The binder covers a surface formed by the target's N-terminal residues, the helix that follows them, and a loop and helix from much later in the chain. The target is a GIY-YIG domain-containing protein from Flavobacteriales, and the binder is a 69-residue miniprotein.

Target sequence: MIDEKDIENYFIEVRDYLLNKENKVKFNLIRNQCNEVEAGVYCFFVDNKLKYIGESGCLKKRINDLLNTKNHTFRRSLGELYFSSNELYTKASSTSSYHSDIEKLLEEKMKKHLSFSHMAMKIGRKEFEEWFQKHFKEIEFLNKRTKRK

Starting binder: QYTEIQEIQIYLAILALKKKDIKKKMKKGSKKEKKKGKKEIKRIEKEQKELKKELKKLGGNPNVKFRLN

Modelled complex:
Amino acid sequence: MIDEKDIENYFIEVRDYLLNKENKVKFNLIRNQCNEVEAGVYCFFVDNKLKYIGESGCLKKRINDLLNTKNHTFRRSLGELYFSSNELYTKASSTSSYHSDIEKLLEEKMKKHLSFSHMAMKIGRKEFEEWFQKHFKEIEFLNKRTKRK
Amino acid sequence: QYTEIQEIQIYLAILALKKKDIKKKMKKGSKKEKKKGKKEIKRIEKEQKELKKELKKLGGNPNVKFRLN
């Protein structure tokens, strides 16, 4: 017999795994730092504070998206956070990157401050992300923006 | 902590809950919303069928029961 509480307990286990210090990895701006080709869920942390929860059909590919400002909204959020007052700063998008000097500085910031965790979750990853966002919203949820349609 | 069998059983429960929610919305929906809901239920049922086959291959119970409110 499986009920709604069993679903929530599973989601709590996934959340606890993602938030566990033992499962956080420093992001070193290296291609294929995540070798997980399966679908799953992931978190980004800035100075060990949770800032982002996401899901992907391929975790490896999604973590590699951080290597290019055009490919990940979280990277663009960091660029705005650190450099919105910089003389060379112009807003980036899915079609435009920052000035090359800003990109260099952003990459230094990411190497210093960013870590991530991930977990293969072939089944239920979208439902988990939605559940996690709802329960995390009232704690210090430091990332906003709706990147899903 | 969860075996592959347990994970598939949890996902079958998630799909059952989604079907229940869609059916509830269809009762109060327009003709267009009922048609959309029917298509989504069919898609979910196909996915459930595939997961039950996988569960059998792993030696799990494909007919595990759910109590979903």
């Amino acid at each position: 017999m499986i009920d709604e509480k069993d679903i929530e307990n599973y989601f709590i286990e996934v959340r606890d795994y993602l938030l566990n210090k033992e499962n956080k990895v420093k992001f070193n701006l290296i291609r294929n730092q995540c070798n997980e080709v399966e679908a799953g869920v992931y978190c980004f942390f800035v100075d060990n504070k949770l800032k982002y929860i996401g899901e992907s059909g391929c975790l490896k590919k999604r973590i590699n998206d951080l290597l290019n400002t055009k490919n990940h909204t979280f990277r663009r959020s960091l660029g705005e956070l650190y450099f919105s007052s910089n003389e060379l700063y112009t807003k980036a998008s899915s079609t435009s990157s920052y000035h090359s000097d800003i990109e260099k500085l952003l990459e230094e910031k990411m190497k210093k401050h960013l870590s991530f965790s991930h977990m293969a979750m072939k089944i239920g990853r979208k439902e988990f992300e939605e559940w996690f966002q709802k329960h995390f919203k009232e704690i210090e949820f430091l990332n906003k923006r709706t990147k899903r349609k | 902590q969860y075996t592959e069998i347990q994970e598939i059983q949890i996902y079958l429960a998630i799909l059952a809950l989604k079907k229940k929610d869609i059916k509830k919305k269809m009762k109060k929906g327009s003709k267009k919303e009922k048609k959309k809901g029917k298509k989504e239920i069919k898609r979910i049922e196909k996915e459930q069928k595939e997961l039950k086959k996988e569960l059998k291959k792993l030696g799990g119970n494909p007919n595990v029961k759910f109590r979903l409110n």

The binder's first helix lies across the target's Ile7, Tyr10 and Phe11 and reaches Ile123, Gly124 and Glu127, while its C-terminal loop runs beside the target's Met1 to Glu4. All structures and binding changes here are computed, not measured. Mutations are always in the binder, and each design is compared with the reference, the best design so far.

## Position 11

Is Y11D predicted to give a better binder, a worse one, or an equivalent one? An equivalent one. Tyr11, in the binder's first helix, rests against the target's Ile123 and Gly124, whereas aspartate touches only Ile123, which the binder's Ile14 now also reaches. The aromatic ring appears dispensable. The starting design remains the reference.

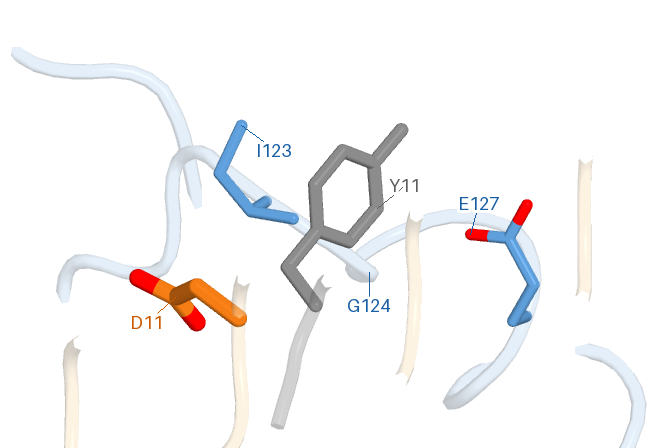
Y11D near the target's Ile123, Gly124 and Glu127, with the old side chain in gray, the new one in orange and target residues in blue. Each close-up shows one of several predicted models, with close polar atoms joined by dashes; the text goes by what most predictions agree on, which may be fewer bonds.

## Position 65

Would K65V be a stronger or a weaker candidate for binding? Much weaker, the model suggests, and it is dropped. Lys65, in the binder's C-terminal loop, lies along the target's Met1 and forms a backbone hydrogen bond with its Ile2. With valine, no reliable complex emerges. Valine could make the same backbone bond, so lysine's length or charge may be what matters.

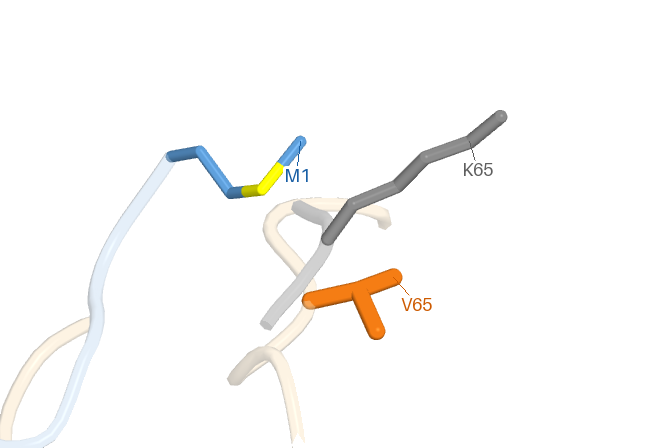
K65V beside the target's Met1.

## Position 66

Is F66W expected to be deleterious to binding? Yes, and phenylalanine stays. Both rings contact the target's Ile2 from the binder's loop, so the contacts do not explain the decline. The larger indole may simply fit less well.

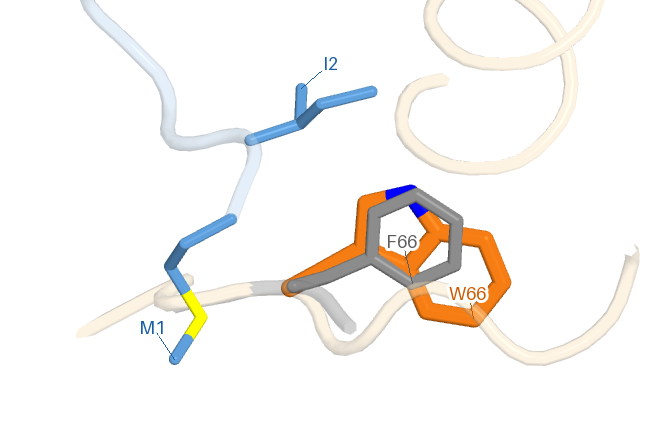
F66W with the target's Met1 and Ile2.

## Position 17

Does L17I bind more tightly than the reference in the model? No, just about as tightly, so leucine is retained. This helix side chain shifts from the target's Glu4 to its Ile7. The binder's Ile14 trades the target's Glu127 for Ile123, and the binder's Leu68 leaves Glu4. Either aliphatic shape seems acceptable.

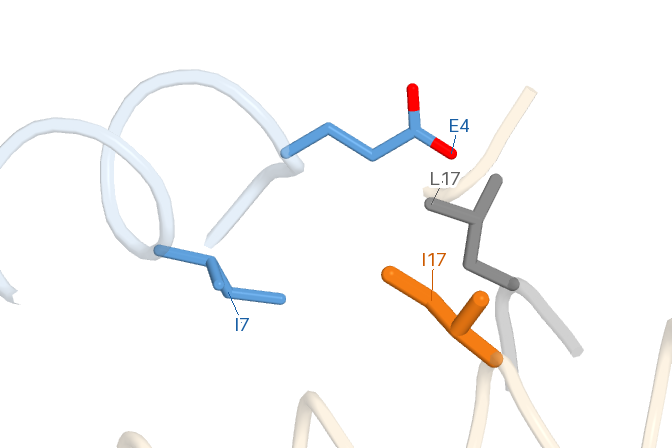
L17I with the target's Glu4 and Ile7.

## Position 18

Would K18R make the binder better? Probably, yes, and this design becomes the reference. Lysine and arginine both form a salt bridge from the first helix to the target's Glu127, but arginine's flat guanidinium group may pair better with the carboxylate. Meanwhile the binder's Tyr11 gains contact with the target's Lys122, and its Ala13 loses the target's Ile2.

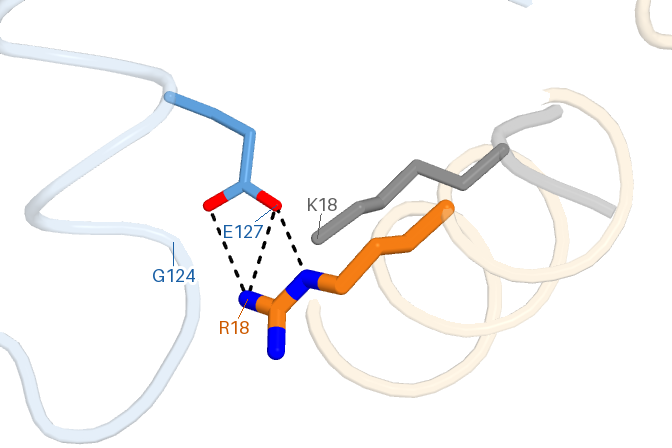
K18R with the target's Gly124 and Glu127.

## Serine at 18

Is R18S predicted to lose affinity? Yes, a great deal, so arginine stays. Serine still hydrogen-bonds to the target's Glu127, but the salt bridge is gone. Contacts also shift along the helix, where the binder's Glu7 and Ile10 lose packing against the target's Tyr10 and Asp6, respectively. A short, neutral side chain seems a poor substitute for a long, positive one.

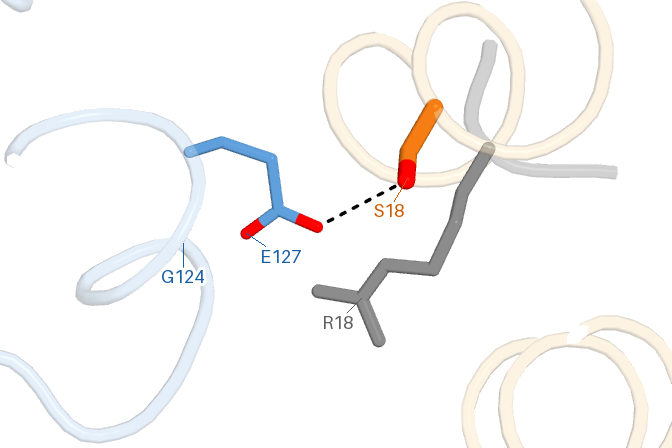
R18S with the target's Gly124 and Glu127.

## Proline at 18

How does the model rate R18P: better, worse or equivalent? Far worse, and the reference stands. No dependable binding pose is found. Proline removes the charge that paired with the target's Glu127 and, lacking a backbone NH, probably disturbs the helix too.

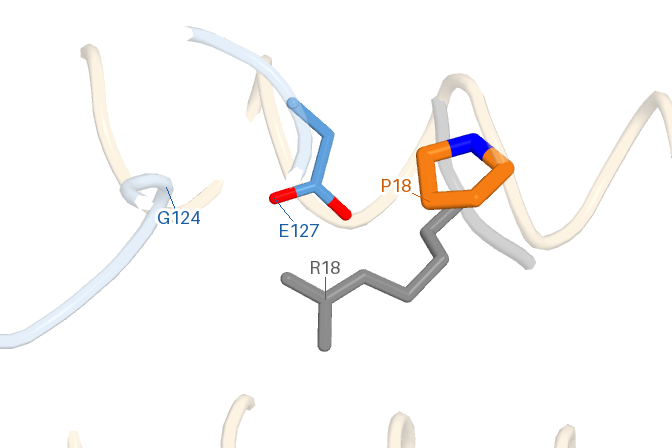
R18P with the target's Gly124 and Glu127.

## Positions 2, 10, 15 and 65

Would Y2L, I10Q, L15Y and K65E together make a stronger or a weaker candidate? A far weaker one, by prediction, and all are discarded. In the reference, the binder's Tyr2 meets the target's Tyr10 and Glu13, Ile10 meets its Asp6 and Tyr10, Leu15 its Ile123, and Lys65 its Met1 and Ile2. The variant has no trustworthy pose. No single mutation can be blamed, although replacing Lys65 was costly before.

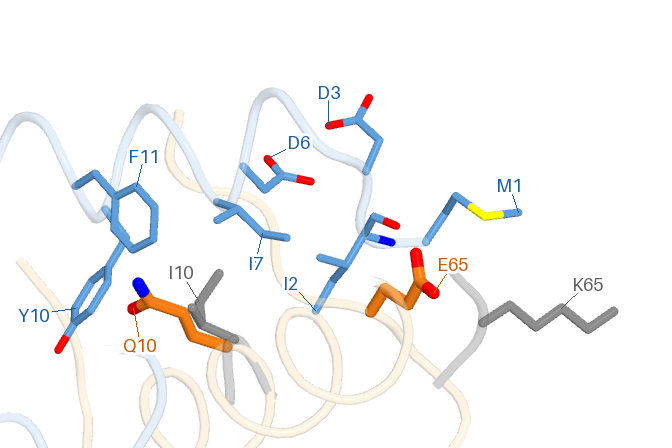
I10Q and K65E laid onto the earlier design's pose, with the target's Met1, Ile2, Asp3, Asp6, Ile7, Tyr10 and Phe11.

## Position 15

Is L15F deleterious to predicted binding? Yes, so leucine remains. Phenylalanine keeps this helix position against the target's Ile123, which Leu51 of the binder's second helix now also touches. However, the binder's Glu7 loses its hydrogen bond to the target's Tyr10, and its Tyr11 leaves the target's Lys122. The bulky ring may nudge the helix out of place.

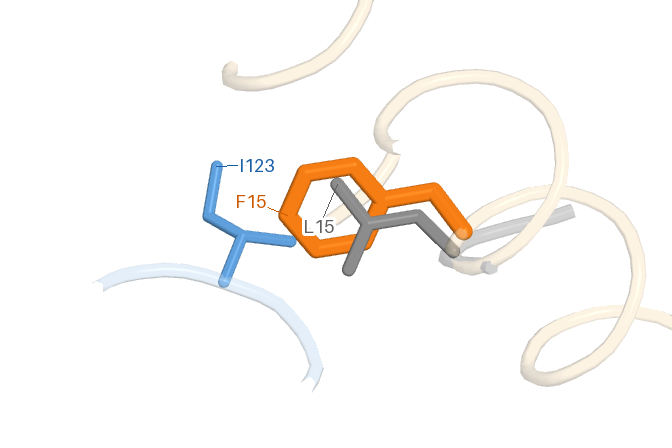
L15F beside the target's Ile123.

## Position 14

Is I14A expected to bind more tightly than the reference? No, far less tightly, and it is set aside. The binder's Ile14 sits mid-interface among the target's Ile7, Phe11, Gly124 and Glu127. With alanine, the model cannot place the binder with confidence, plausibly because a methyl group leaves this partly hydrophobic hollow unfilled.

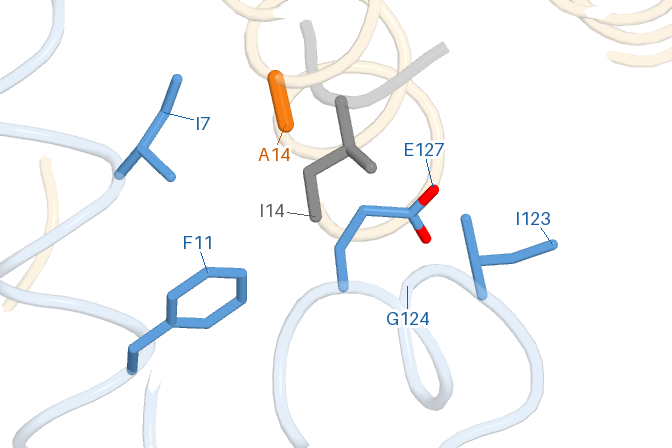
I14A with the target's Ile7, Phe11, Ile123, Gly124 and Glu127.

## Leucine at 14

Would I14L make the binder better? Probably not; it looks worse, and isoleucine stays. Leucine keeps the target's Phe11 and Gly124 and adds Ile123, but gives up Ile7 and Glu127. The binder's Val64 also slips off the target's Ile2. Since leucine and isoleucine are the same size, the hollow appears sensitive to where the side chain branches.

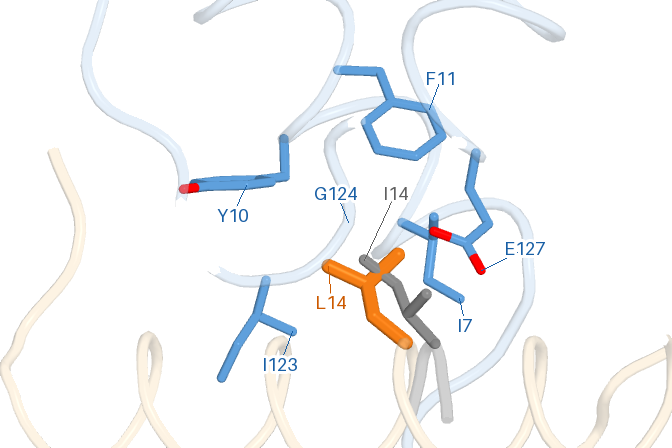
I14L with the target's Ile7, Tyr10, Phe11, Ile123, Gly124 and Glu127.

## Position 69

Does N69Q lose affinity in the model? No, affinity is roughly preserved, and the reference is unchanged. At the binder's C-terminus, either amide only grazes the target's Glu4, so an extra methylene has little to act on.

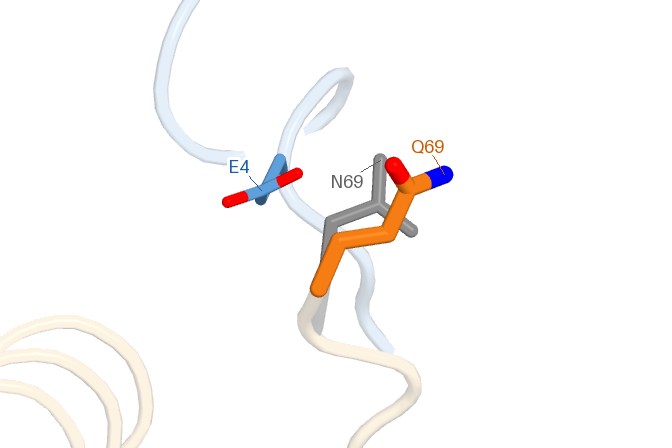
N69Q near the target's Glu4.

## Position 68

Is the computed outcome of L68F better, worse or equivalent? Better, and this design takes over as the reference. Like leucine, phenylalanine lies against the target's Asp3 and Glu4 from the binder's loop. The target's Ile2 regains the binder's Ala13 and loses its Gln9. These small changes hardly explain the gain, though a broad ring may cover the surface more fully.

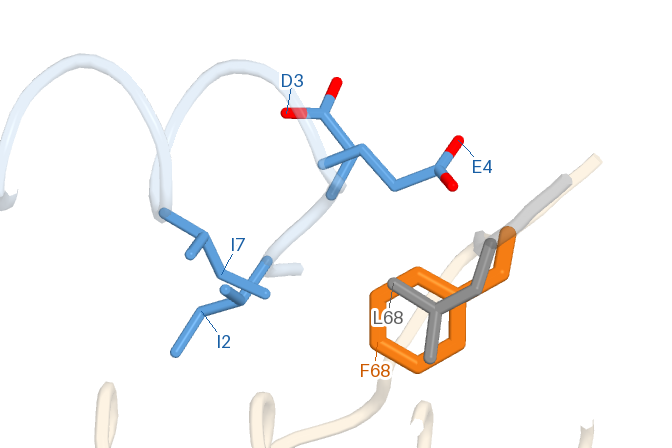
L68F with the target's Ile2, Asp3, Glu4 and Ile7.

## Positions 11, 21, 24 and 64

Would Y11E, D21K, K24E and V64I together give a stronger or a weaker candidate? Stronger, the model indicates, and all four enter the reference. The binder's Glu11 keeps the target's Ile123 but loses tyrosine's packing and hydrogen bond with its Lys122. Ile64, like valine, touches the target's Ile2, while helix positions 21 and 24 make no lasting target contact before or after. The binder's Leu51 now reaches the target's Ile123, and the backbone of its Asn69 hydrogen-bonds to the target's Glu4, although its Glu7 no longer hydrogen-bonds to the target's Tyr10. The credit belongs to the group.

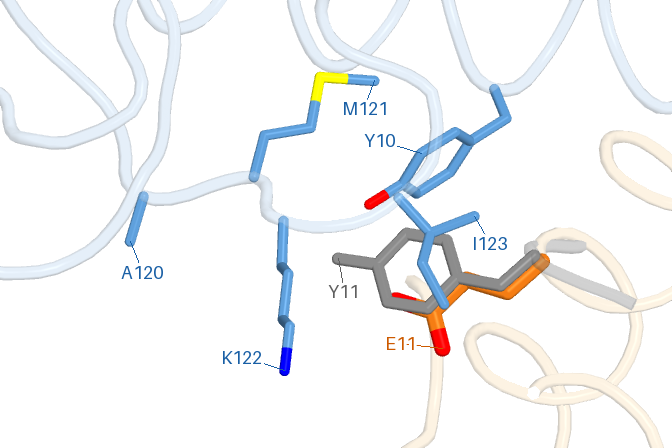
Y11E with the target's Tyr10, Ala120, Met121, Lys122 and Ile123.

## Positions 2, 9, 10 and 25

Are Y2F, Q9M, I10Y and K25W jointly predicted to be deleterious? Yes, and none is kept. Phenylalanine at the binder's position 2 still meets the target's Tyr10 and Glu13, but lacks tyrosine's hydrogen bond to the backbone of that Tyr10. Methionine at 9 firms up a marginal contact with the target's Ile2, tyrosine at 10 keeps the target's Asp6 and Tyr10, and position 25 stays clear of the target. The binder's Asn69 also loses its bond to the target's Glu4. Lost hydrogen bonds may outweigh added packing, but the effects cannot be separated.

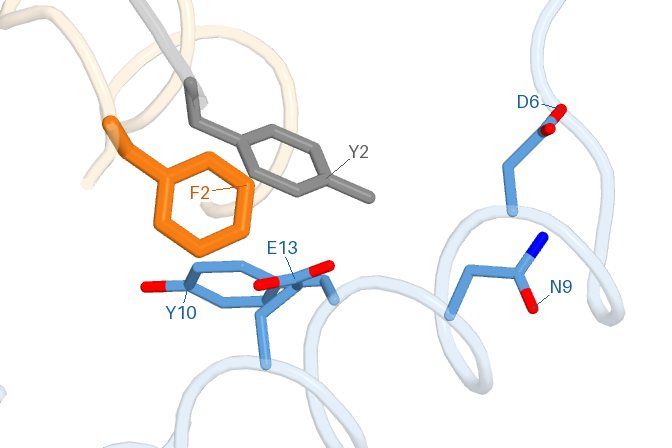
Y2F with the target's Asp6, Asn9, Tyr10 and Glu13.

## Glycine at 17

Does L17G bind more tightly than the reference, as modelled? No, less tightly, so leucine stays. Glycine abandons leucine's contact with the target's Glu4, and the binder's Phe68 and Asn69 lose, respectively, contact with the target's Asp3 and the bond to Glu4. Given that isoleucine was tolerated, aliphatic bulk here may support both the helix and the neighboring loop.

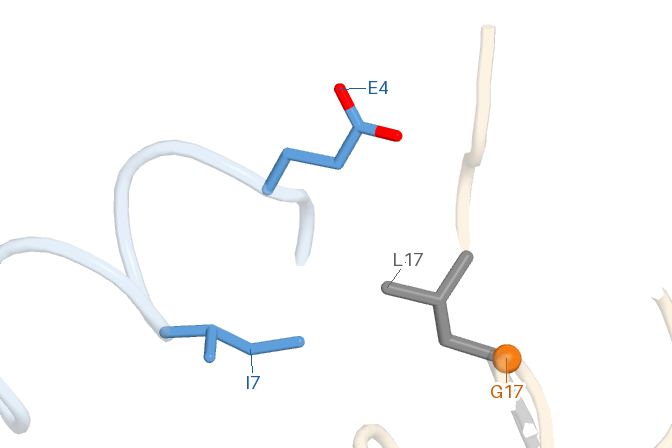
L17G with the target's Glu4 and Ile7.

## Arginine at 68

Would F68R make the binder better? Probably not; it looks far worse, and phenylalanine is retained. Arginine forms a salt bridge with the target's Glu4 but leaves its Asp3, and the binder's Asn69 loses its backbone bond to Glu4. Despite the acidic neighbors, hydrophobic cover seems worth more here than an ion pair.

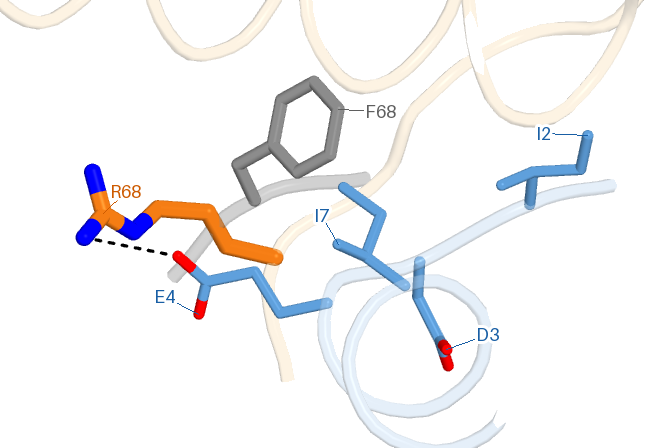
F68R with the target's Ile2, Asp3, Glu4 and Ile7.

## Positions 7, 14, 15 and 66

Is a design with E7R, I14Y, L15F and F66M expected to lose affinity? Yes, heavily, and the reference holds. No convincing pose remains to replace the contacts of the binder's Glu7 with the target's Tyr10, Ile14 with the central hollow, Leu15 with Ile123, and Phe66 with Ile2. Tyrosine may overfill the hollow, and L15F was unfavorable alone, but the cause is not isolated.

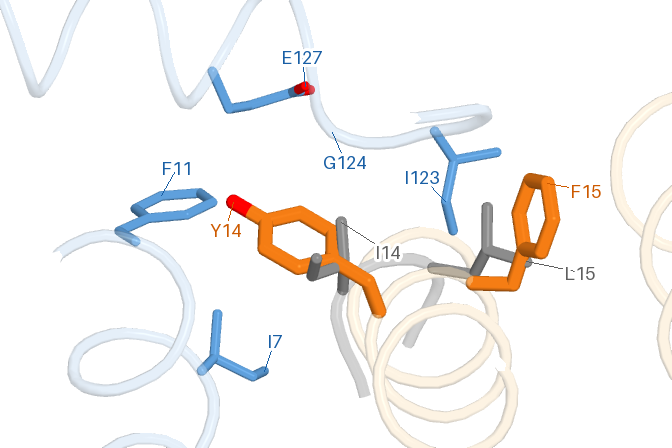
I14Y and L15F with the target's Ile7, Phe11, Ile123, Gly124 and Glu127.

## What the target wants

The best design carries Y11E, K18R, D21K, K24E, V64I and L68F. It is predicted to bind far better than the start, with a confidently modelled interface.

Final binder: QYTEIQEIQIELAILALRKKKIKEKMKKGSKKEKKKGKKEIKRIEKEQKELKKELKKLGGNPNIKFRFN

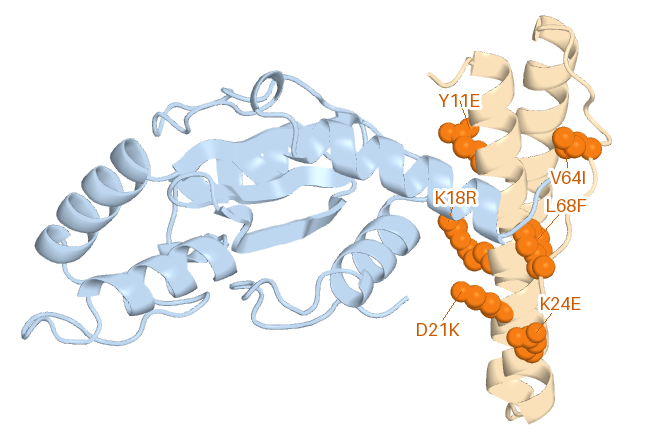
The whole final complex, with the target in pale blue, the binder in pale orange and side chains that differ from the start as orange spheres.

Along the binder's first helix, the predictions favor isoleucine at 14 against the target's Ile7 and Phe11, and a long positive side chain at 18, preferably arginine, paired with its Glu127. They prefer leucine to phenylalanine at 15, accept leucine or isoleucine at 17, and tolerate an acidic residue at 11. In the binder's C-terminal loop, they favor backbone hydrogen bonds from Lys65 and Arg67 to the target's Ile2, with lysine itself kept at 65, phenylalanine at 66 against Ile2, and phenylalanine at 68 over the target's Asp3 and Glu4.

The predictions argue against shrinking or reshaping position 14, removing the charge at 18, and putting glycine at 17, valine at 65, tryptophan at 66 or arginine at 68.